The target was a PPOX-class F420-dependent enzyme from Mycobacteriaceae; the chain shown may be one domain of it. The chosen site poses a mixed chemical problem. Strands present greasy side chains next to backbone groups that can form hydrogen bonds, and arginines and a lysine sit close by. A binder has to cover the first without leaving the others poorly matched. Both the structures and the outcomes below were computed, not measured in a laboratory, so whether any design truly binds is unknown.

Target sequence: MRLNQAARQVIGEGVNATLVTLSPKGNPQVSAVWVGLEETPRGDELVTGHLKEHVKVKNMRQQSLVVVGIFDPNPDHWEGVVRPFLRLTGTATVEEADIVELERKLAKAVGNPEIDWPPSGYENGYLTRIHIDKVGGMGPWDAGPGTRMTDIVHDR

Starting binder, 73 residues: MLSEAERLQKMQKAAAIFQQFKDEIERIMRAAGDPNYVIPPDYSYNIKGIDLDDPEVVRKAFLEIFDELVKMR

Structure prediction before any mutation:
């Protein structure tokens, strides 16, 4: 599916997120990730990267169902209301790839000056693409394509 | 065995809970003298078949995550 403007604004050029994967026994694992958004002919995808074949990578290769949770990072969007929470259900694919440029872009976008990122080894990392299947959470994520956060939160 | 819908619901709840944990831990660490602290983007935690509807299980998970992140500093 394609995200509306409000959801795109939450992700921006890259954002802190939680990725939830399933173990072989069906138990969730939660991971801190940075995600970006890419438009493709088949719909929108989240992109993120990993240094090595962590448990989350093995999980996604065995079970492609994932959930991504994102708190809206902009405090102006929830003045006097509940903090927006963008929750995405998706289908993950993982490939070995050089992800140095992706990781540099994401680090810059999330404004994380204290982590020296990326460390060595990301030229032989893992690229995860998440095809977005459903949207939910707290916010106007299922409203019309041009709906912005300012259209809903600042309606006075 | 959990249905697909019940499994998805657990994943959705886990996402919300962990995002809340991250926010709280960053707030605590910043207040404790590390004003630019962020949780590392490669950190993971296994929900060990845990009942996310049980407040004591959720509290234990928070304390374990916090302890791990403090040790990583």
């Amino acid at each position: 599916m394609r995200l509306n403007q409000a959801a795109r604004q939450v992700i921006g050029e890259g954002v802190n997120a939680t990725l939830v994967t399933l173990s072989p026994k069906g138990n969730p694992q939660v991971s801190a990730v940075w995600v970006g958004l890419e438009e493709t002919p088949r719909g929108d995808e989240l992109v993120t990267g990993h240094l090595k074949e962590h448990v989350k990578v093995k999980n996604m290769r065995q079970q492609s169902l994932v959930v991504v949770g994102i708190f809206d990072p902009n405090p102006d969007h929830w003045e006097g209301v509940v903090r927006p929470f963008l929750r995405l259900t998706g289908t993950a694919t993982v490939e070995e790839a050089d992800i140095v440029e992706l990781e540099r872009k994401l680090a810059k976008a999330v404004g994380n000056p204290e982590i020296d990122w990326p460390p060595s080894g990301y030229e032989n990392g893992y690229l995860t693409r998440i095809h977005i299947d459903k949207v939910g959470g707290m916010g106007p994520w299922d409203a019309g394509p041009g709906t912005r956060m300012t259209d809903i939160v600042h309606d006075r | 065995m959990l249905s697909e819908a019940e499994r998805l619901q657990k994943m959705q709840k886990a996402a919300a809970i962990f995002q809340q944990f991250k926010d709280e831990i960053e707030r605590i660490m910043r207040a404790a003298g590390d004003p630019n602290y962020v949780i590392p983007p490669d950190y993971s935690y296994n929900i060990k078949g845990i009942d996310l509807d049980d407040p004591e299980v959720v509290r234990k998970a928070f304390l374990e995550i916090f302890d791990e992140l403090v040790k990583m500093r």

In the starting model, the binder's first helix lay across the target's strands, while the loop and short strand after it ran beside target residues 28 to 34. This design was the first current lead. Each step applied its edits to the current lead, which was replaced only when a design ranked better.

## Step 1: Gln19 and Gln20

The edits were arginine in place of Gln19 and phenylalanine in place of Gln20, both on the binder's first helix. Gln19 touched the target's Ala17, Thr18, Gly69, Phe71 and Phe85, with hydrogen bonds to Thr18 and the backbone of Gly69. Gln20 lay against Phe71.

Together the edits were expected to reduce affinity greatly, and the current lead stayed. Arg19 kept only Phe71 and sat near the target's Arg83, where like charges probably repelled. Phe20 made only slight contact with Phe71.

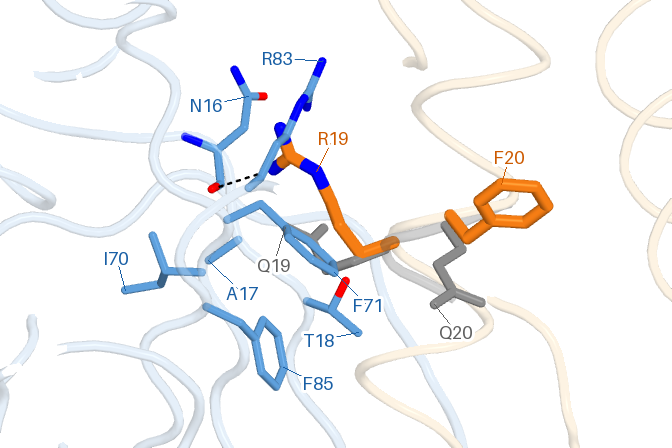
Arginine in place of Gln19 and phenylalanine in place of Gln20 (old side chains gray, new ones orange), near the target's Thr18, Phe71 and Arg83 (blue). These views use one predicted model apiece and draw its polar contacts as dashes; the text counts only contacts that most of the models share.

## Step 2: Ala14, Ala15, Gln19 and Lys22

Four helix edits came together: methionine in place of Ala14, phenylalanine in place of Ala15, valine in place of Gln19 and serine in place of Lys22. The two alanines made light contacts, Ala14 with Val30 and Ala15 with several strand residues. Gln19 made the contacts described above. Lys22 hydrogen-bonded to the backbone of Ala17 and touched Ala32.

A large drop in affinity was predicted, so the set was dropped. Met14 and Phe15 gained contacts, but Val19 reached only Phe71 and Ser22 reached nothing steadily. The likely cost was polar: neither replacement kept its predecessor's hydrogen bonds.

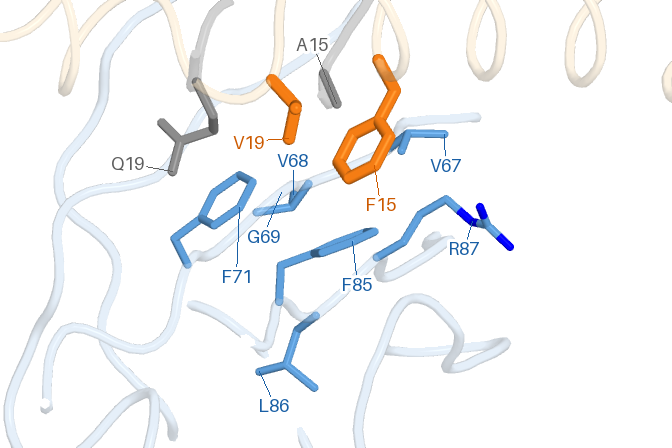
Phenylalanine in place of Ala15 and valine in place of Gln19, beside the target's Val67, Gly69, Phe71 and Phe85.

## Step 3: Leu8, Ala15, Asp34 and Tyr43

This step put phenylalanine in place of Leu8, valine in place of Ala15, glutamate in place of Asp34 and phenylalanine in place of Tyr43. Leu8 lightly touched Val67 and Thr89, and Ala15 brushed the central strands. Asp34 had no steady contact. Tyr43, in the loop, shared a backbone hydrogen bond with Ala32.

The combination was expected to reduce affinity sharply and was not kept. Phe8 and Val15 both touched more of the target, and Phe43 retained the backbone bond. Gln12 lost its contact with Val67, but the contacts do not account for so large a fall.

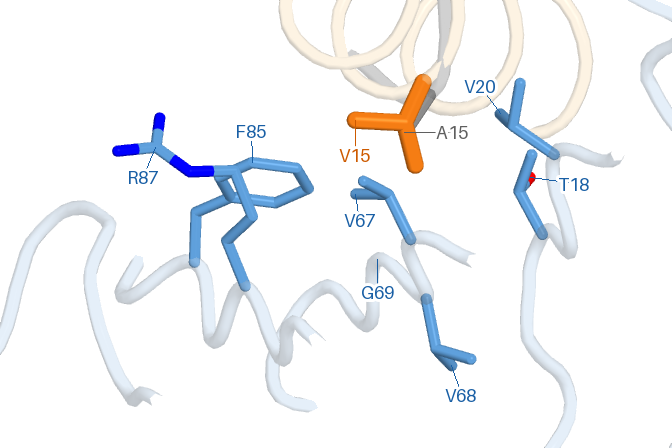
Valine in place of Ala15, facing the target's Thr18, Val20, Val67 and Phe85.

## Step 4: Met11, Asp42, Tyr43 and Ser44

Here tryptophan took the place of Met11, tyrosine that of Asp42, asparagine that of Tyr43 and threonine that of Ser44. Met11 was buried among Val20, Leu22, Leu65, Val66 and Val67. Asp42 lightly met Ala32 and Lys56, Tyr43 held its backbone bond to Ala32, and Ser44 touched Gln29 and Ser31, with a hydrogen bond to Ser31.

Affinity was expected to fall heavily, leaving the current lead in place. The modelled complex was too uncertain for its new contacts to be read. Tryptophan's bulk may have been too much for the space methionine filled, though the other three edits could also have contributed.

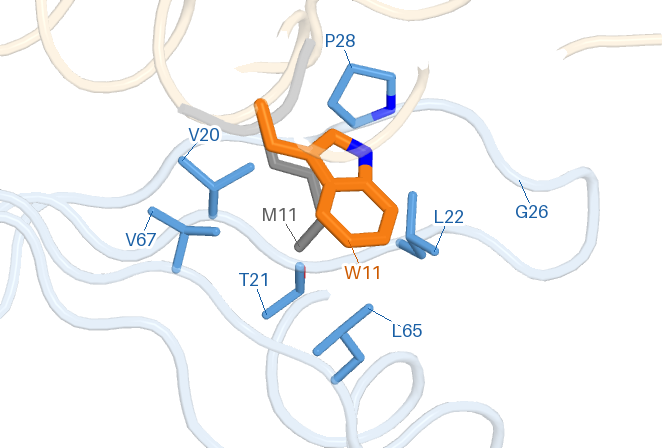
Tryptophan in place of Met11, among the target's Val20, Leu22, Leu65 and Val67.

## Step 5: Phe18 and Tyr37

Leucine in place of Phe18 was paired with arginine in place of Tyr37. Phe18, on the helix, covered Thr18, Val30, Ser31 and Ala32 of the target. Tyr37, in the loop, had no steady contact.

The pair was expected to reduce affinity by a wide margin, and neither edit was carried forward. Leu18 met the same four residues and Arg37 met none. Nearby, Gln19 lost its hydrogen bond to Thr18 and Lys22 lost its bond to the backbone of Ala17. Leucine is smaller than phenylalanine and not aromatic, so it may have filled this patch less fully.

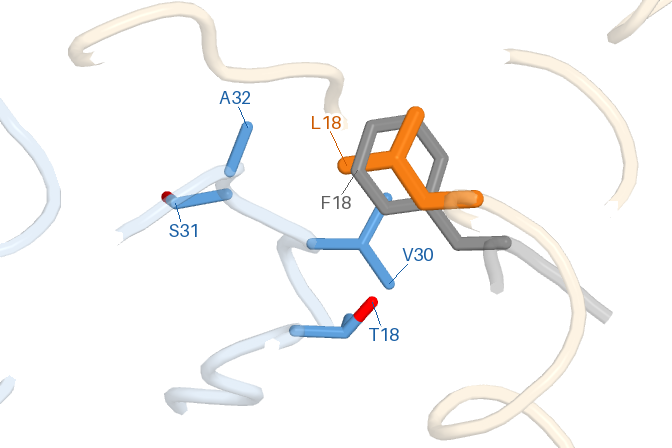
Leucine in place of Phe18, over the target's Thr18, Val30, Ser31 and Ala32.

## Step 6: Ala14, Gln19, Gln20 and Asp34

The edits were arginine in place of Ala14, leucine in place of Gln19, threonine in place of Gln20 and glutamate in place of Asp34. Ala14 grazed Val30, Gln19 combined broad contact with two hydrogen bonds, Gln20 lay on Phe71, and Asp34 touched nothing steadily.

A severe loss of affinity was predicted, and the current lead was unchanged. Leu19 kept every packing contact and added Ile70, yet it could form no side-chain hydrogen bonds, a probable part of the cost. Arg14 met Pro28, Thr20 made only light contact with Phe71, and Glu34 still touched nothing.

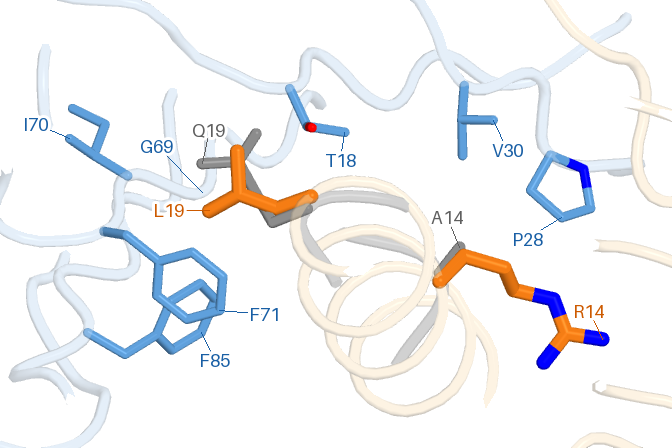
Leucine in place of Gln19 and arginine in place of Ala14, near the target's Thr18, Pro28, Gly69 and Phe71.

## Step 7: Gln12 and Tyr45

Leucine replaced Gln12 on the helix, and glutamine replaced Tyr45 on the short strand. Gln12 lay against Val67 and Arg87. Tyr45 packed against Val30 and shared a backbone hydrogen bond with it.

This pair, too, was expected to reduce affinity greatly, and it was set aside. Leu12 touched the same two residues. Gln45 kept the backbone bond but lost the side-chain packing. Leucine gives up glutamine's polarity beside Arg87, which may have mattered, but the pair cannot be separated.

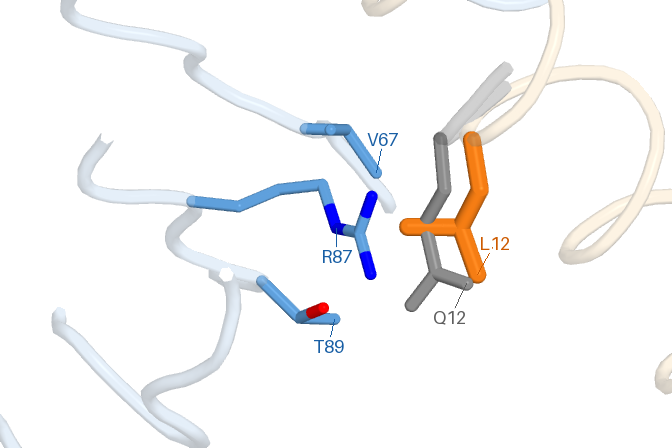
Leucine in place of Gln12, beside the target's Val67 and Arg87.

## Step 8: Gln12 and Tyr45 again

The same positions now received methionine in place of Gln12 and glutamate in place of Tyr45. The old contacts were as before: Val67 and Arg87 for Gln12, Val30 for Tyr45.

Affinity was again expected to drop steeply, so both residues stayed as they were. Met12 preserved its two contacts, and Glu45 preserved only the backbone bond to Val30. Ser44 also lost touch with Gln29, and Ile47 with Pro28. As with leucine, an uncharged, greasy side chain beside Arg87 may have been a poor exchange.

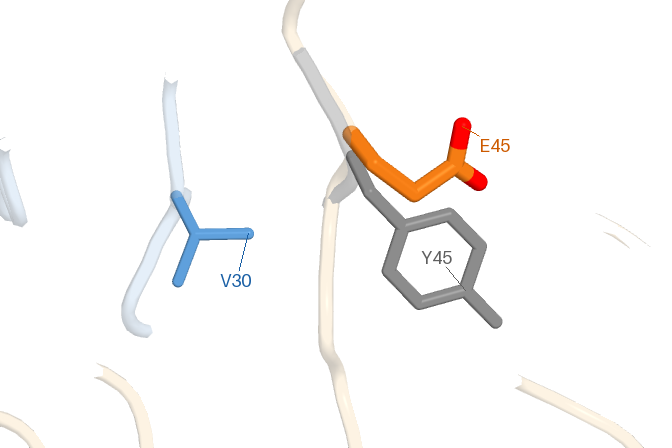
Glutamate in place of Tyr45, next to the target's Val30.

## Step 9: Gln19 and Tyr45

Glutamate in place of Gln19 was combined with lysine in place of Tyr45. Gln19 still had its broad contact and its hydrogen bonds to Thr18 and the backbone of Gly69; Tyr45 still had its packing and backbone bond at Val30.

The pair was expected to enhance affinity, and both edits were carried forward in a new current lead. Glu19's side chain bonded to Thr18 and to the backbone of Thr18 and Phe71, while keeping the packing and adding Ile70. Lys45 kept only the backbone bond. Glutamate matches glutamine closely in size but brings a negative charge, which probably suited this site better, although lysine's share is unknown.

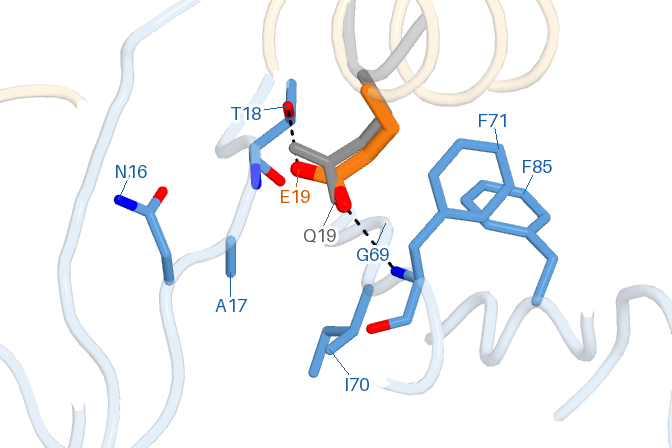
Glutamate in place of Gln19, facing the target's Thr18, Gly69, Phe71 and Phe85.

## Step 10: Glu19 and Ile39

Asparagine in place of Glu19 came with leucine in place of Ile39. Glu19 held the hydrogen bonds just described, and Ile39, in the loop, used its backbone to bond with Asn16 and Trp34.

The change was expected to reduce affinity strongly, and the current lead kept both residues. Asn19 bonded to Thr18 and the backbone of Gly69 but packed only on Phe71 and Phe85. Leu39 touched Ala32 and lost both backbone bonds. Asparagine is shorter and uncharged, a likely handicap at position 19.

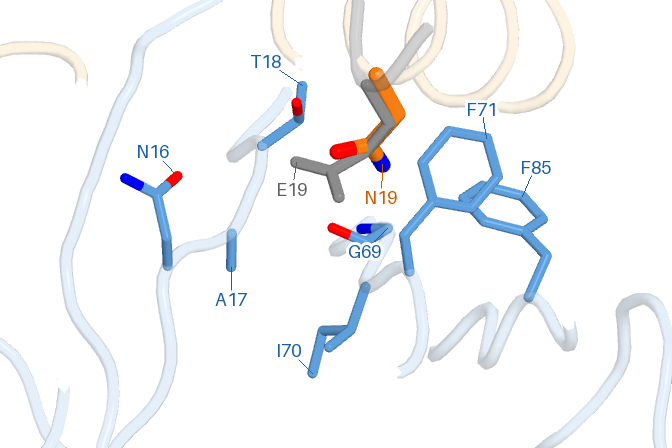
Asparagine in place of Glu19, near the target's Thr18, Gly69, Phe71 and Phe85.

## Step 11: Gln20 and Pro41

Threonine in place of Gln20 was joined by histidine in place of Pro41. Gln20 lay on Phe71, and Pro41, in the loop, rested against Trp34 and Trp117.

No real change in affinity was expected, and the current lead was retained. Thr20 touched Phe71 only lightly. His41 kept both tryptophans and added Val33; its aromatic ring probably suited those neighbors about as well as proline.

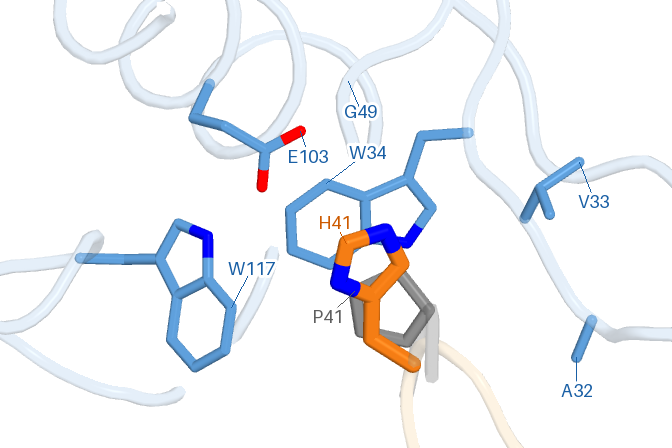
Histidine in place of Pro41, against the target's Val33, Trp34 and Trp117.

## Step 12: Lys22 and Lys48

Methionine in place of Lys22 was paired with isoleucine in place of Lys48. Lys22 hydrogen-bonded to Asn16, Thr18 and the backbone of Ala17; Lys48, in the loop, touched Asn27.

Together they were expected to reduce affinity markedly, and the lysines remained. Met22 had no steady contact, while Ile48 still met Asn27. Methionine cannot replace lysine's hydrogen bonds, the likeliest source of the loss. Glu19 also shifted, forming a salt bridge with the target's Arg87.

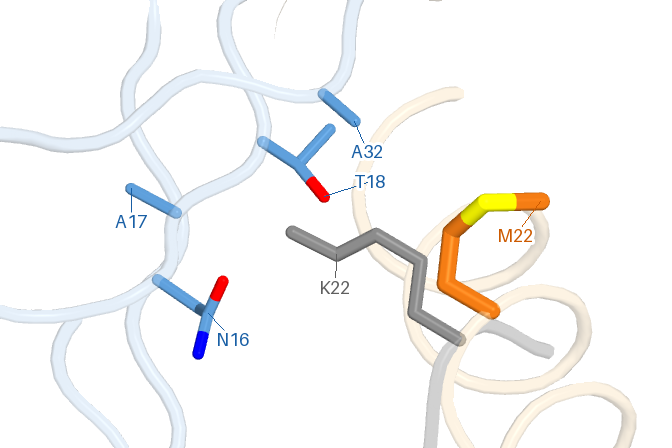
Methionine in place of Lys22, by the target's Asn16, Ala17 and Thr18.

## Step 13: Ala16, Val38, Val57 and Glu64

This step set tyrosine in place of Ala16, glutamine in place of Val38, alanine in place of Val57 and aspartate in place of Glu64. Ala16, on the first helix, touched Phe85, and Val38, in the loop, touched Asn112. Val57 and Glu64, on the second helix, had no steady contact.

The set was expected to enhance affinity, and all four edits entered the new current lead. Tyr16 covered Phe71, Phe85 and Met138, and Gln38's side chain bonded to the backbone of Val110 and Gly111. Added aromatic surface and added polarity are plausible reasons, but the gain cannot be divided among the edits. Ile39 lost its backbone bonds to Asn16 and Trp34.

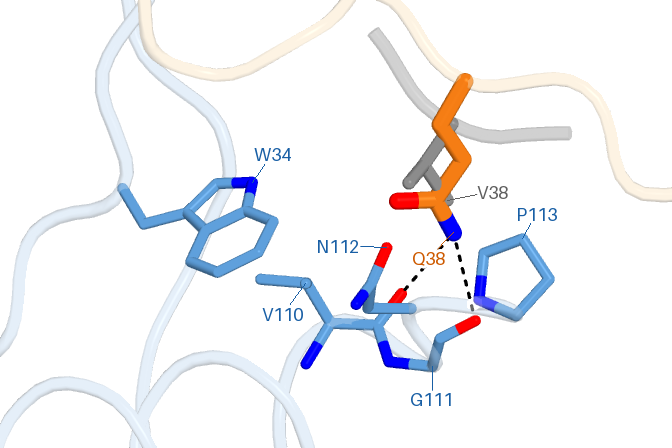
Glutamine in place of Val38, beside the target's Val110, Gly111 and Asn112.

## Step 14: Glu19 and Lys22

Aspartate in place of Glu19 accompanied histidine in place of Lys22. Glu19 bonded to Thr18 and the backbone of Thr18 and Phe71, and packed on Thr18, Gly69, Phe71 and Phe85. Lys22 bonded to Thr18 and the backbone of Ala17.

The pair was expected to reduce affinity, clearly but less drastically than many earlier edits, so it was not adopted. Asp19 kept the hydrogen bonds but no longer reached Phe85. His22 kept Thr18 and lost the backbone of Ala17. Aspartate's shorter side chain may explain part of the decline; Phe18 also lost Thr18, Ser31 and Ala32.

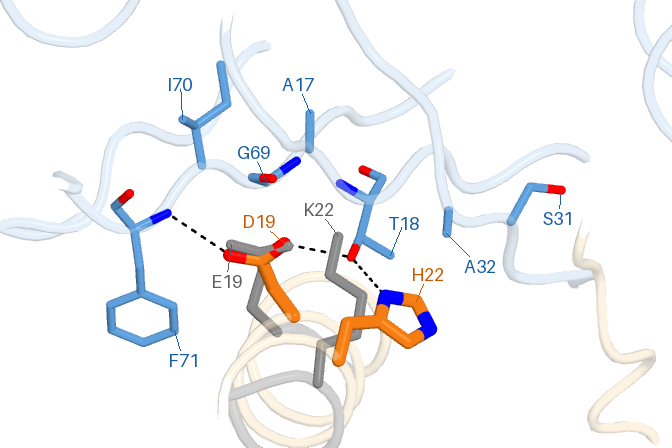
Aspartate in place of Glu19 and histidine in place of Lys22, near the target's Ala17, Thr18 and Phe71.

## Step 15: Leu8, Gln20, Gln38 and Ile47

The edits were arginine in place of Leu8, valine in place of Gln20, methionine in place of Gln38 and leucine in place of Ile47. Leu8 lightly touched Val67 and Thr89, Gln20 lay on Phe71, and Gln38 bonded to the backbone of Val110 and Gly111. Ile47 packed on Pro28 and Val30 and shared a backbone bond with Pro28.

Affinity was expected to stay about the same, and the current lead stood. Arg8 moved to Leu65, Val20 still met Phe71, and Leu47 kept all its contacts. Met38 exchanged its hydrogen bonds for packing on Val110, perhaps an even trade, though offsetting effects among the four edits are possible.

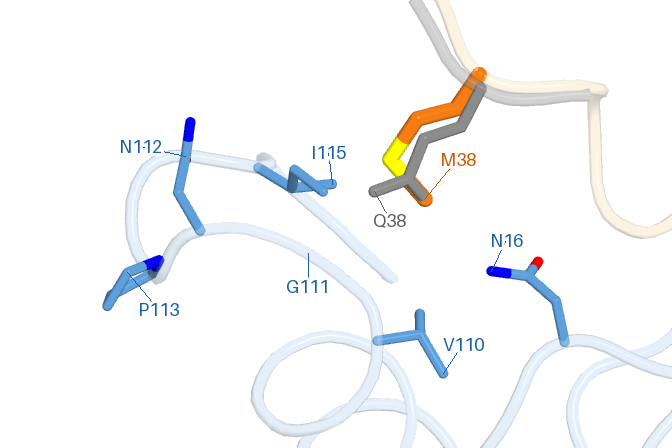
Methionine in place of Gln38, against the target's Val110, Gly111 and Asn112.

## Step 16: Met11, Tyr16, Gln38 and Tyr43

Phenylalanine took the place of Met11, leucine that of Tyr16, serine that of Gln38 and phenylalanine that of Tyr43. Met11 filled a greasy patch from Val20 to Leu22 and Leu65 to Val67. Tyr16 lay over Phe71, Phe85 and Met138, Gln38 bonded to the backbone of Val110 and Gly111, and Tyr43 held its backbone bond to Ala32.

The set was expected to reduce affinity greatly, and none of it was kept. Phe11 lost Leu65 and Val66 but gained Pro28, Leu16 lost Met138, and Ser38 had no steady contact. Phe43 kept its bond. Smaller side chains at 16 and 38 probably gave up useful contact, but no single edit can be blamed.

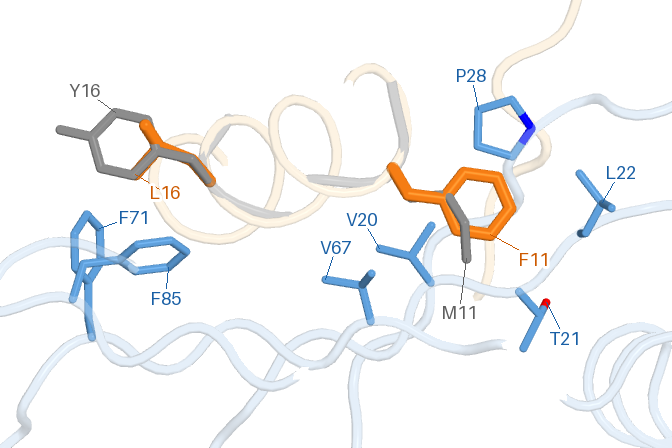
Phenylalanine in place of Met11 and leucine in place of Tyr16, near the target's Val20, Leu22, Phe71 and Phe85.

## The final design

The best-ranked design was the lead from step 13. It differs from the start by Glu19, Lys45, Tyr16, Gln38, Ala57 and Asp64, and it was expected to bind more tightly than the start.

Final binder: MLSEAERLQKMQKAAYIFEQFKDEIERIMRAAGDPNYQIPPDYSKNIKGIDLDDPEAVRKAFLDIFDELVKMR

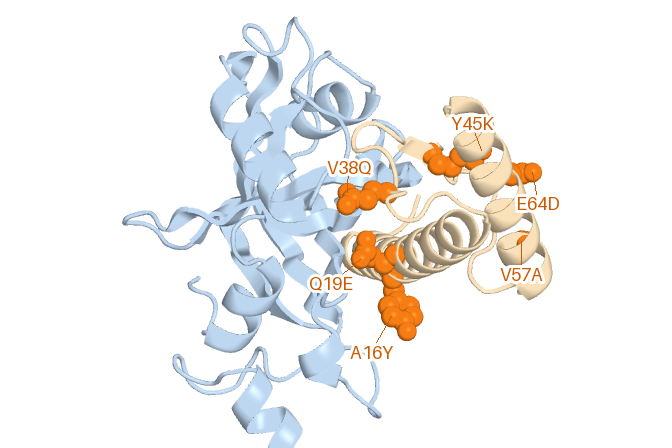
The whole final complex, with the target in pale blue, the binder in pale orange and the side chains that differ from the start as orange spheres.

## What this target wants from a binder

The predictions favor a first helix that pairs greasy cover with well-placed polar groups. Position 19 gives the most consistent lesson. It favors glutamate, long enough to pack against Phe71 and Phe85 and able to hydrogen-bond around Thr18. Arginine, valine, leucine, asparagine and aspartate all appeared in designs predicted to be weaker, each with other edits. Position 22 favors lysine, which bonds near Ala17 and Thr18; serine, methionine and histidine all came with losses.

Around these, the predictions favor methionine at 11, glutamine at 12 beside Arg87, phenylalanine at 18 and tyrosine at 16 over Phe71 and Phe85. In the loop, glutamine at 38 can bond to the backbone of Val110 and Gly111; methionine appeared there without a net loss, whereas serine made no contact. Lysine at 45 belongs to the favored design, but its own effect was never isolated. Positions 20 and 41 look more tolerant, since threonine or valine at 20 and histidine at 41 appeared in designs ranked level with the lead.

The predictions advise against positive charge at 19 near Arg83, against purely greasy side chains at 19 and 22, and, more tentatively, against enlarging Ala15 or Met11. They also caution against counting contacts alone: several edits touched as much of the target as before, or more, and still came with a large predicted loss.